The target was the type IV secretory pathway VirD4 components-like protein of Mycobacteroides abscessus.

Target sequence: MTSETPDITAGITDLQSAFSVADTLLSNMTGHDRDDSSYWKAIATIPLAGLLYAVSPAGTGAGIAEARRIAGDREDTAGWLAAADTCNQPLLADALRKLIEYNPRQRASVQLIIQSALQ

Starting minibinder sequence: SGGHLAIVSPYLDEVEAKLEKKIDDDDMIRLFRGVKQKILVLVESLKNSSAEKIKRTVSAGVEKVKQAFIDYGHGEAAPFFDQLLENVSKLN

Predicted starting complex, target first:
């Protein structure tokens, strides 16, 4: 393969790189769809950074495909909890666990934004 | 180095508590919690940077969330954010 193939999580080595990738992914979404989207993007940034960190070489190394699998499973929070458990950065792990504590409707909204950013 | 996080975190917690008592809008409270997480991540990620860079970065985040509260009809929250901005301006 001669195209760009690096997993977008491959460059994540610390908190700042995880935040930067998450912020970029959310900024690249079709964010001109206004207020609700802007809300959930602001709420989604750190949980997304945590998910990316958890699957990056700084975490399990499973890569973006695992992040997409976890984000796509809205009925089961086990993947999110496992990501929090493998995350050795306390602020990111806390954000992942707190996502699970949202009421189900708000959690689903955040998960949808994260899923969309990962596409 | 890690001292800025220990200073900023209680200020953010205090604002959160005040917002929870004053603002009857669960979505805006959750927005603040998201911004709190971002600010804490930024403070930790910048722990080796100058205090001025930390202050600018945190203040920018606080100003954005303050404006969001005003735009969404919760201008009564502005003093809490103004006190936070003042406290942040004093970091060394």
């Amino acid at each position: 393969m001669t195209s760009e193939t690096p997993d977008i999580t491959a460059g994540i080595t610390d908190l700042q790189s995880a935040f930067s990738v998450a912020d970029t992914l959310l900024s690249n979404m079709t964010g001109h769809d206004r207020d609700d989207s802007s809300y959930w993007k602001a709420i989604a940034t750190i949980p997304l950074a945590g998910l990316l960190y958890a699957v990056s070489p700084a975490g399990t190394g499973a890569g973006i495909a695992e992040a997409r699998r976890i984000a796509g499973d809205r009925e089961d929070t086990a993947g999110w909890l496992a990501a929090a458990d493998t995350c050795n950065q306390p602020l990111l792990a806390d954000a992942l666990r707190k996502l699970i504590e949202y009421n189900p409707r708000q959690r689903a909204s955040v998960q949808l934004i994260i899923q969309s950013a990962l596409q | 180095s890690g001292g800025h996080l220990a200073i900023v975190s209680p200020y953010l917690d205090e604002v959160e508590a005040k917002l929870e008592k004053k603002i009857d809008d669960d979505d805006m409270i959750r927005l603040f919690r998201g911004v709190k997480q971002k600010i804490l991540v930024l403070v930790e990620s910048l722990k080796n940077s100058s205090a001025e860079k930390i202050k600018r970065t945190v203040s920018a985040g606080v100003e954005k969330v303050k404006q969001a509260f005003i735009d969404y009809g919760h201008g009564e929250a502005a003093p809490f954010f103004d006190q936070l901005l003042e406290n942040v301006s004093k970091l060394n």

All structures and effects described here were derived from computation, and none was measured in an experiment.

## Round 1: position 38

The replacement K38→I, made in the starting design as the first template, was predicted to be severely damaging. From binder helix 2, the lysine had rested against target F19, T45 and I46, whereas the variant could not be placed reliably. Although these neighbours are largely nonpolar, a shorter, β-branched side chain may have fitted them poorly.

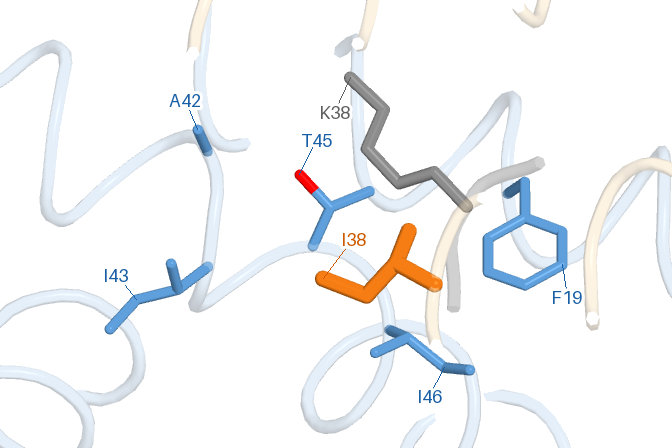
K38→I beside target F19, T45 and I46, with the old side chain in gray, the new one in orange and target residues in blue. Dashes in these pictures mark polar contacts in a single prediction; the text follows the consensus of the predictions, so the two can differ.

## Round 2: position 45

The binder replacement S45→N was strongly disfavored by the calculation. Serine had lain against target L15 and Q16, but with asparagine no dependable binding mode emerged. A larger polar group was perhaps difficult to accommodate beside the leucine without suitable hydrogen-bond partners.

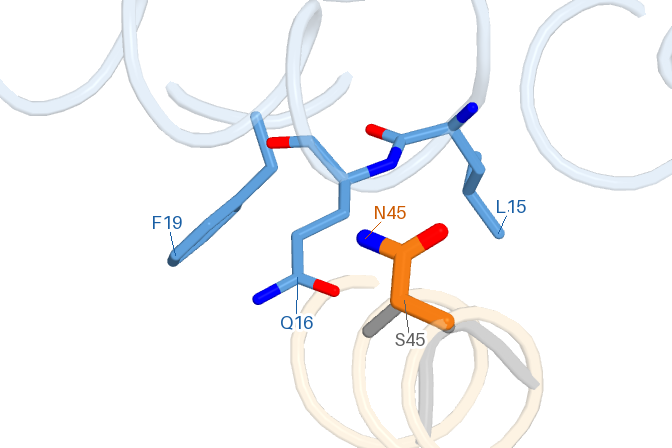
S45→N near target L15, Q16 and F19, with the variant superimposed on the template's pose.

## Round 3: positions 31, 38 and 42

Together, L31→F, K38→L and L42→F were predicted to be highly damaging. Binder L31 had touched target Y39, while binder K38 and L42 shared target F19. Aromatic rings can pair well, yet the variant had no convincing position on the target. Crowding by the phenylalanines could not be distinguished from loss of the lysine.

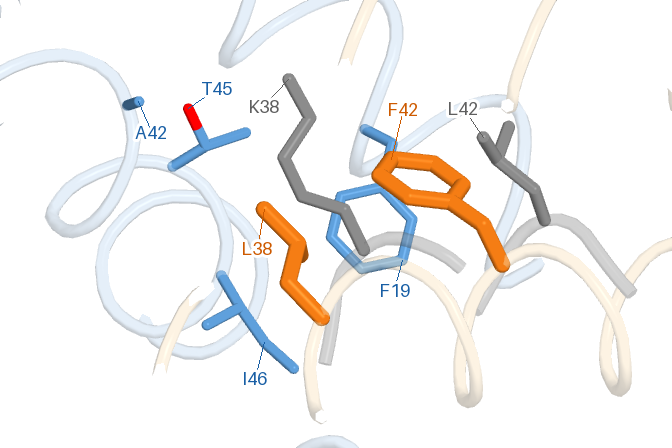
K38→L and L42→F with target F19, A42, T45 and I46.

## Round 4: positions 27, 40 and 41

The combination of D27→P, L40→E and V41→E was disfavored, and its placement was uncertain. In the template, D27 had hydrogen-bonded to target Q106, L40 had met target L91, and V41 had sat among target L15, F19, I46 and L91. Burying carboxylates in that hydrophobic patch would probably be costly, although proline also removed a hydrogen-bonding side chain.

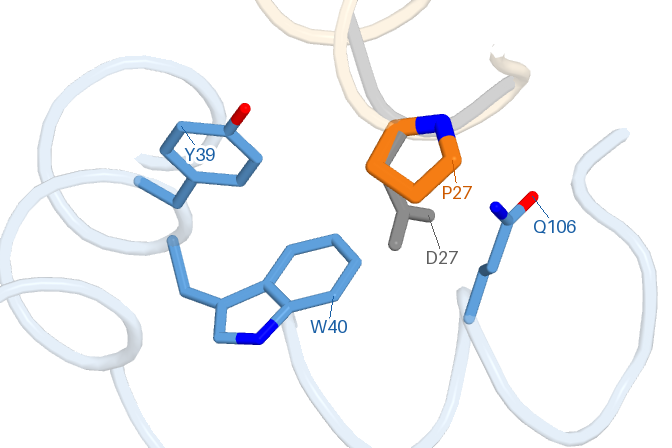
D27→P near target Y39, W40 and Q106, with the variant overlaid on the template's pose.

## Round 5: positions 31, 34 and 44

Introducing L31→M, G34→I and E44→K was predicted to be damaging, so the starting design remained the template. Its L31 had contacted target Y39, its G34 had grazed target A42 and I43, and its E44 had lain along target L15 and L91. The variant gave no reliable complex. Glycine may have allowed a close approach that isoleucine obstructed, but this replacement was not examined alone.

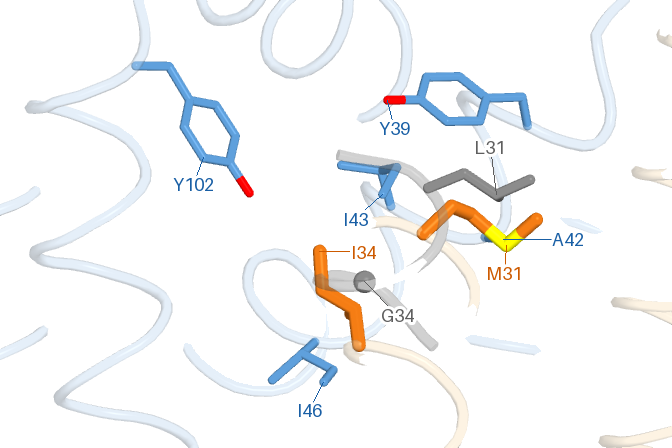
L31→M and G34→I facing target Y39, A42 and I43.

## Round 6: positions 27, 40 and 45

The set D27→T, L40→Y and S45→I was strongly favored by the calculation, and all three replacements entered the template. Binder I45 kept the serine's contacts with target L15 and Q16 and also reached F19. Binder Y40 stayed against target L91, which was now met by L5 of binder helix 1 as well. Binder T27 still touched target Y39 but lacked the hydrogen bond to Q106. Fuller coverage of the hydrophobic patch plausibly outweighed that loss, although the individual contributions were not separated.

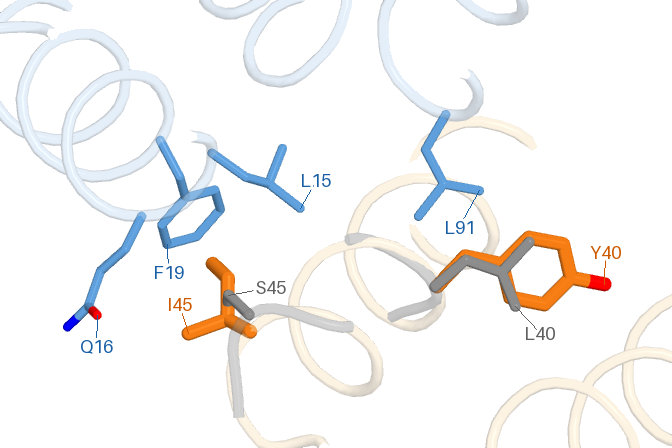
S45→I and L40→Y with target L15, Q16, F19 and L91.

## Round 7: positions 27 and 38

Applied to the new template, T27→V and K38→W were predicted to be very damaging. The binder adopted a different pose, in which its residue 27 moved from target Y39 to Q16, and its residue 38 left target F19 and I46 for P47, A95, K98 and L99. The indole may have been too bulky for the lysine's site, and the new contacts evidently did not compensate.

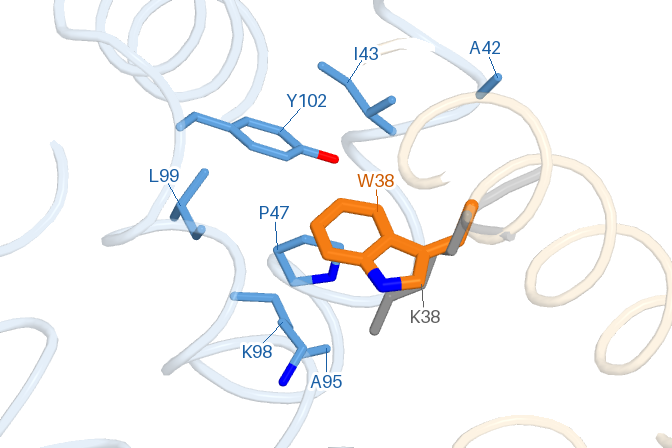
K38→W near target P47, A95, K98 and L99, with the old binder superimposed on the new pose.

## Round 8: position 38

On its own, K38→L was disfavored by the calculation. The binder's leucine touched target F19 and I46 just as lysine had, so the contacts did not explain the result. Taken with the earlier isoleucine variant, this suggested that lysine's length, flexibility or charge offered something that hydrophobicity alone did not.

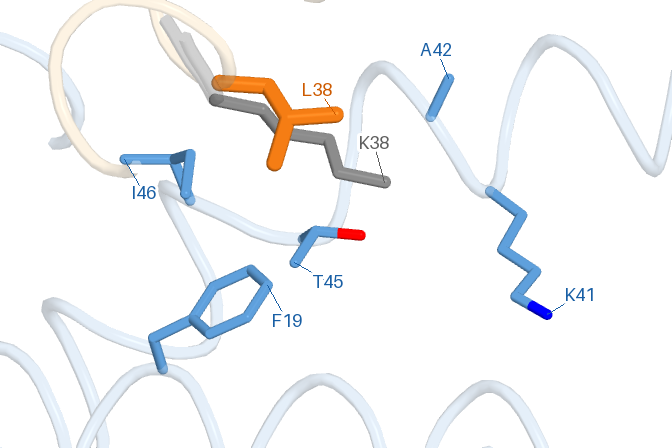
K38→L beside target F19, T45 and I46.

## Round 9: positions 33 and 41

The pair R33→N and V41→W was heavily disfavored, and no trustworthy arrangement of the complex was obtained. Binder R33 had made no persistent contact, whereas binder V41 had been surrounded by target L15, F19, I46 and L91. The likelier explanation was that tryptophan overfilled a site suited to valine, though an indirect role for the arginine remained possible.

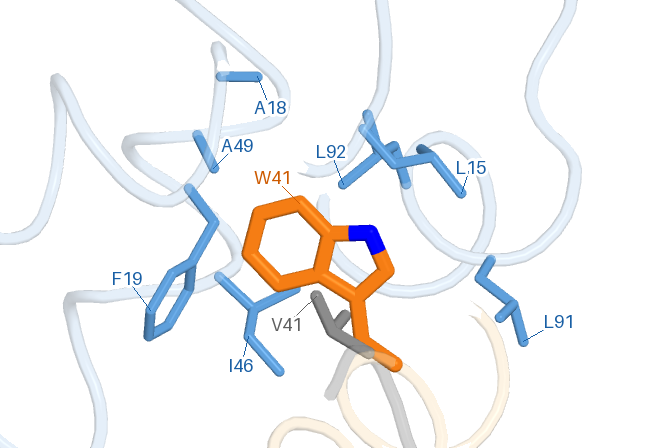
V41→W among target L15, F19, I46 and L91.

## Round 10: positions 35 and 45

Combining V35→M with I45→K was predicted to be severely damaging. Binder V35 had only brushed target A42, while binder I45 had covered target L15, Q16 and F19. The variant's binding mode was unresolved. A charge was probably unwelcome beside the leucine and phenylalanine, and the longer methionine may have added strain.

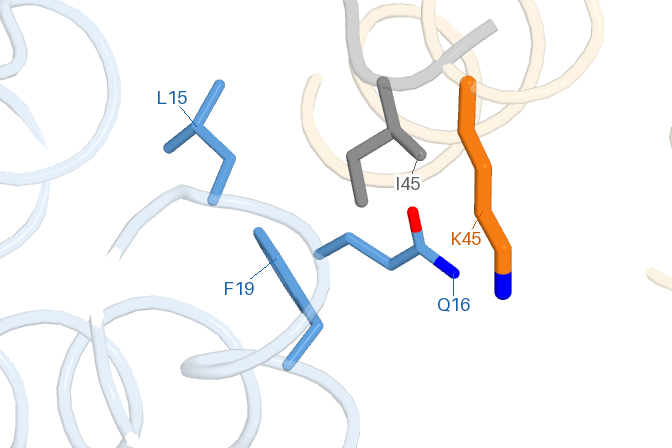
I45→K next to target L15, Q16 and F19.

## Round 11: positions 5, 42 and 45

A variant carrying L5→Q, L42→R and I45→V was strongly disfavored. Binder Q5 scarcely reached target L91, against which the leucine had rested, and binder V45 kept target L15 and Q16 but lost F19. Binder R42 still met target F19, now with a charged side chain. Together, these replacements appeared to thin the nonpolar cover over the patch.

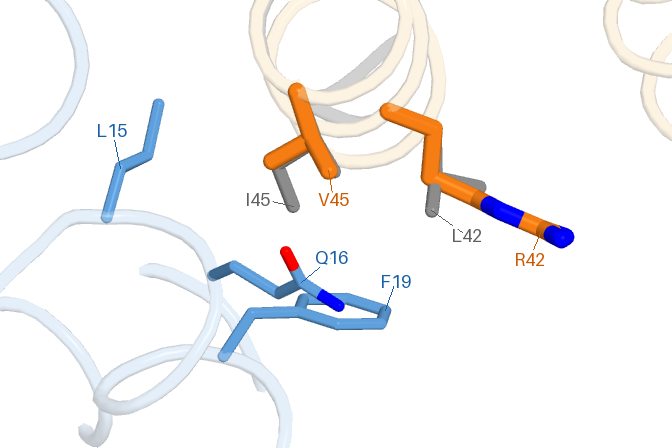
I45→V and L42→R with target L15, Q16 and F19.

## Round 12: position 45

The single replacement I45→T was predicted to be damaging. Like serine and valine at this binder position, threonine touched target L15 and Q16 without extending to F19. Because nothing else changed, this round supported a contribution from isoleucine itself, most plausibly through its greater reach and wholly nonpolar side chain.

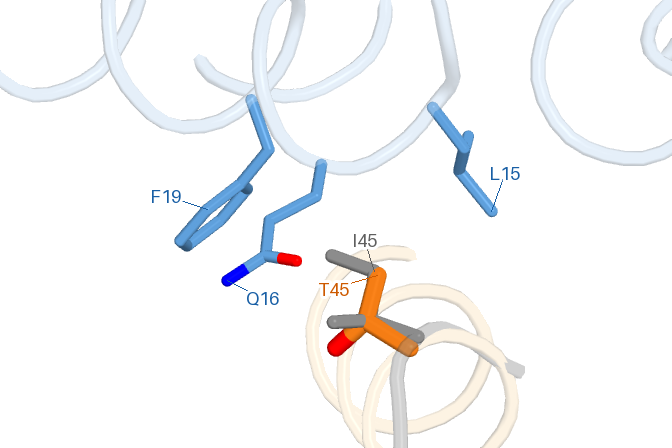
I45→T beside target L15, Q16 and F19.

## Round 13: positions 1, 41 and 45

With S1→G, V41→F and I45→D, the design was sharply disfavored and could not be positioned with any certainty. Binder S1, in a terminal loop, had lacked a stable contact, whereas binder V41 and I45 had both engaged target L15 and F19. An oversized ring and a carboxylate could each have disturbed this hydrophobic cluster.

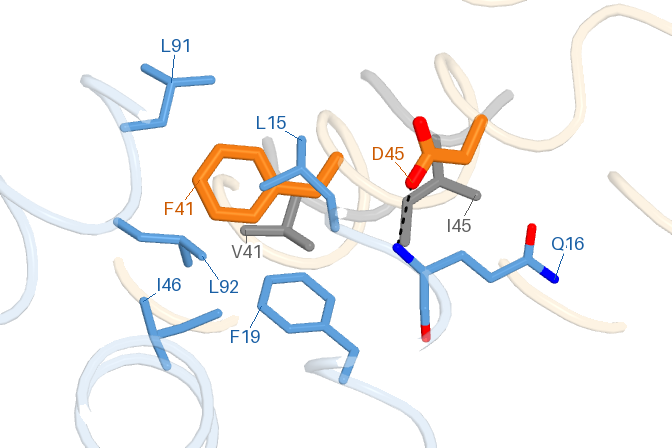
V41→F and I45→D amid target L15, Q16, F19, I46 and L91.

## Round 14: positions 37, 38 and 42

The replacements Q37→L, K38→L and L42→S were jointly predicted to be highly damaging, leaving the template from round 6 in place. Its Q37 had lain against target I46 and A95, and its K38 and L42 against target F19. No well-defined complex formed in the calculation. K38→L had already been disfavored alone, and the small, polar serine may have exposed target F19 further.

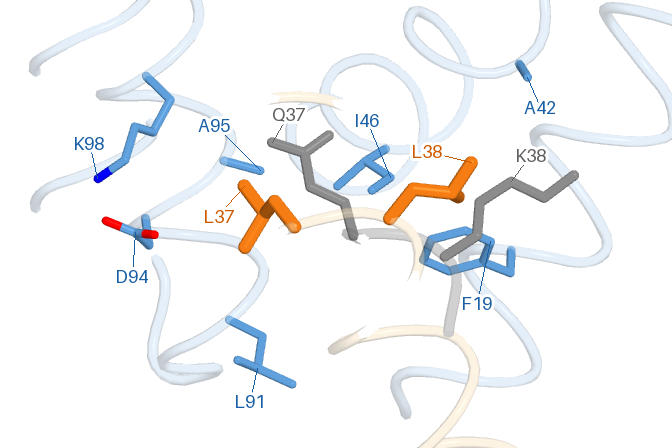
Q37→L and K38→L near target F19, I46 and A95.

## Round 15: position 30

R30→L was predicted to be advantageous and was carried into the template. The binder's arginine had touched target Q106 and hydrogen-bonded to its backbone, as well as to target Y39 and S109. Leucine gave up those bonds and settled among target W40, I43, Y102 and Q106. This largely aromatic and aliphatic site apparently gained more from nonpolar burial than from hydrogen bonds, which must compete with water.

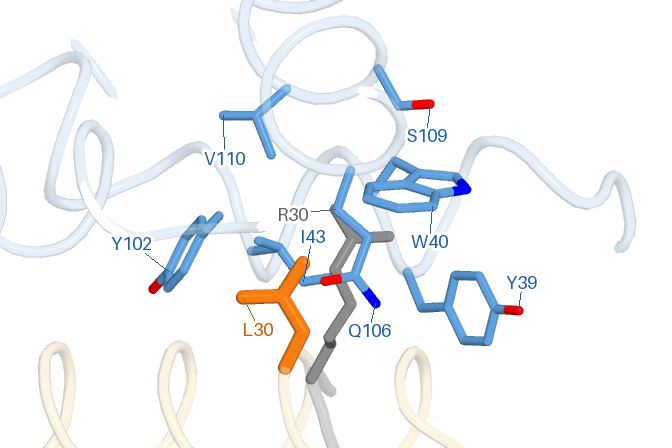
R30→L surrounded by target Y39, W40, I43, Y102, Q106 and S109.

## Round 16: positions 5 and 41

The pairing of L5→S with V41→M was strongly disfavored by the calculation. Binder residue 5 lost its hold on target L91, and binder M41 retained target F19 and I46 but not L15 or L91. The binder's unchanged I45 also parted from target F19. Methionine may have shifted the helix while serine uncovered the edge of the patch, but neither effect was isolated.

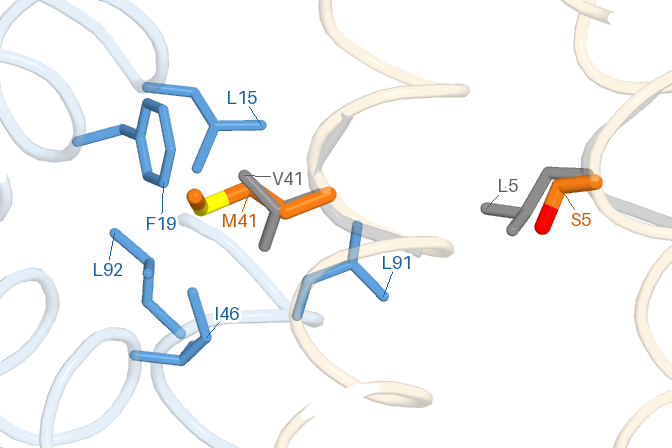
V41→M and L5→S with target L15, F19, I46 and L91.

## Round 17: positions 27 and 61

Made together, T27→D and G61→E were favored by the calculation, and both were retained. Binder D27, a return to the starting residue, preserved the threonine's contacts with target Y39 and W40 while adding a salt bridge to target R105 and a hydrogen bond to Q106. E61, in binder helix 3, made no lasting target contact, nor had the glycine. The new polar interactions offered the most direct explanation, although glutamate might also have stabilized its helix.

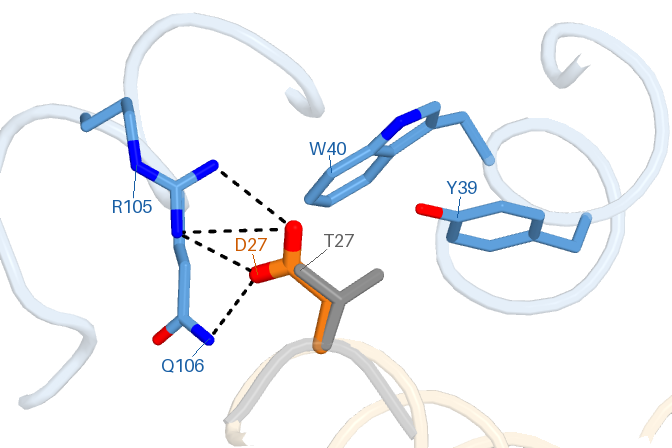
T27→D beside target Y39, W40, R105 and Q106.

## The resulting design

The design from round 17 was the best overall and was strongly favored over the start, with a confidently predicted interface. It differed from the starting binder by R30→L, L40→Y, S45→I and G61→E.

Final sequence: SGGHLAIVSPYLDEVEAKLEKKIDDDDMILLFRGVKQKIYVLVEILKNSSAEKIKRTVSAEVEKVKQAFIDYGHGEAAPFFDQLLENVSKLN

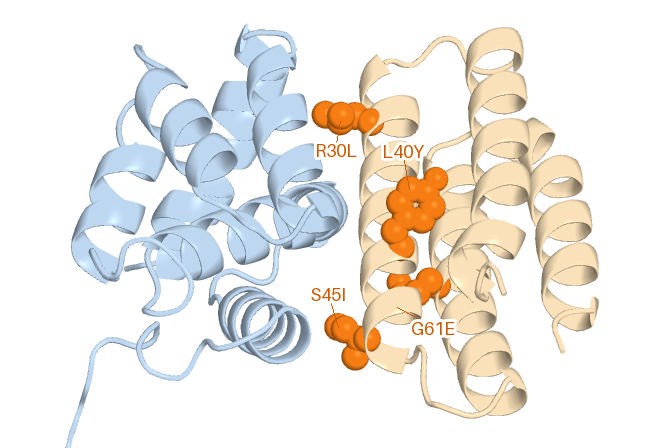
The whole final complex, with the target in pale blue, the binder in pale orange and the side chains that differ from the start as orange spheres.

The predictions favored a binder whose helix 2 presented closely fitting nonpolar side chains to two regions of the target. At the patch formed by target L15, F19, I46 and L91, they preferred a compact valine at binder position 41 and an isoleucine at 45 long enough to reach target F19. Binder Q37, Y40, L42 and E44 lay around these, and lysine was preferred to isoleucine or leucine at 38. In the second region, they favored leucine at binder position 30 against target W40, I43 and Y102, while binder L31 and Y72 met target Y39. The best design also placed an aspartate at 27 beside target R105 and Q106.

The calculations disfavored shorter, polar or charged substitutes for binder I45, bulkier or charged residues at 41, branched or aromatic hydrophobes at 38, and polar residues at 5 and 42. The evidence at 5, 41 and 42 came only from combined replacements and was correspondingly less certain. Overall, added hydrophobicity appeared advantageous only where the size and shape of the side chain suited the target surface.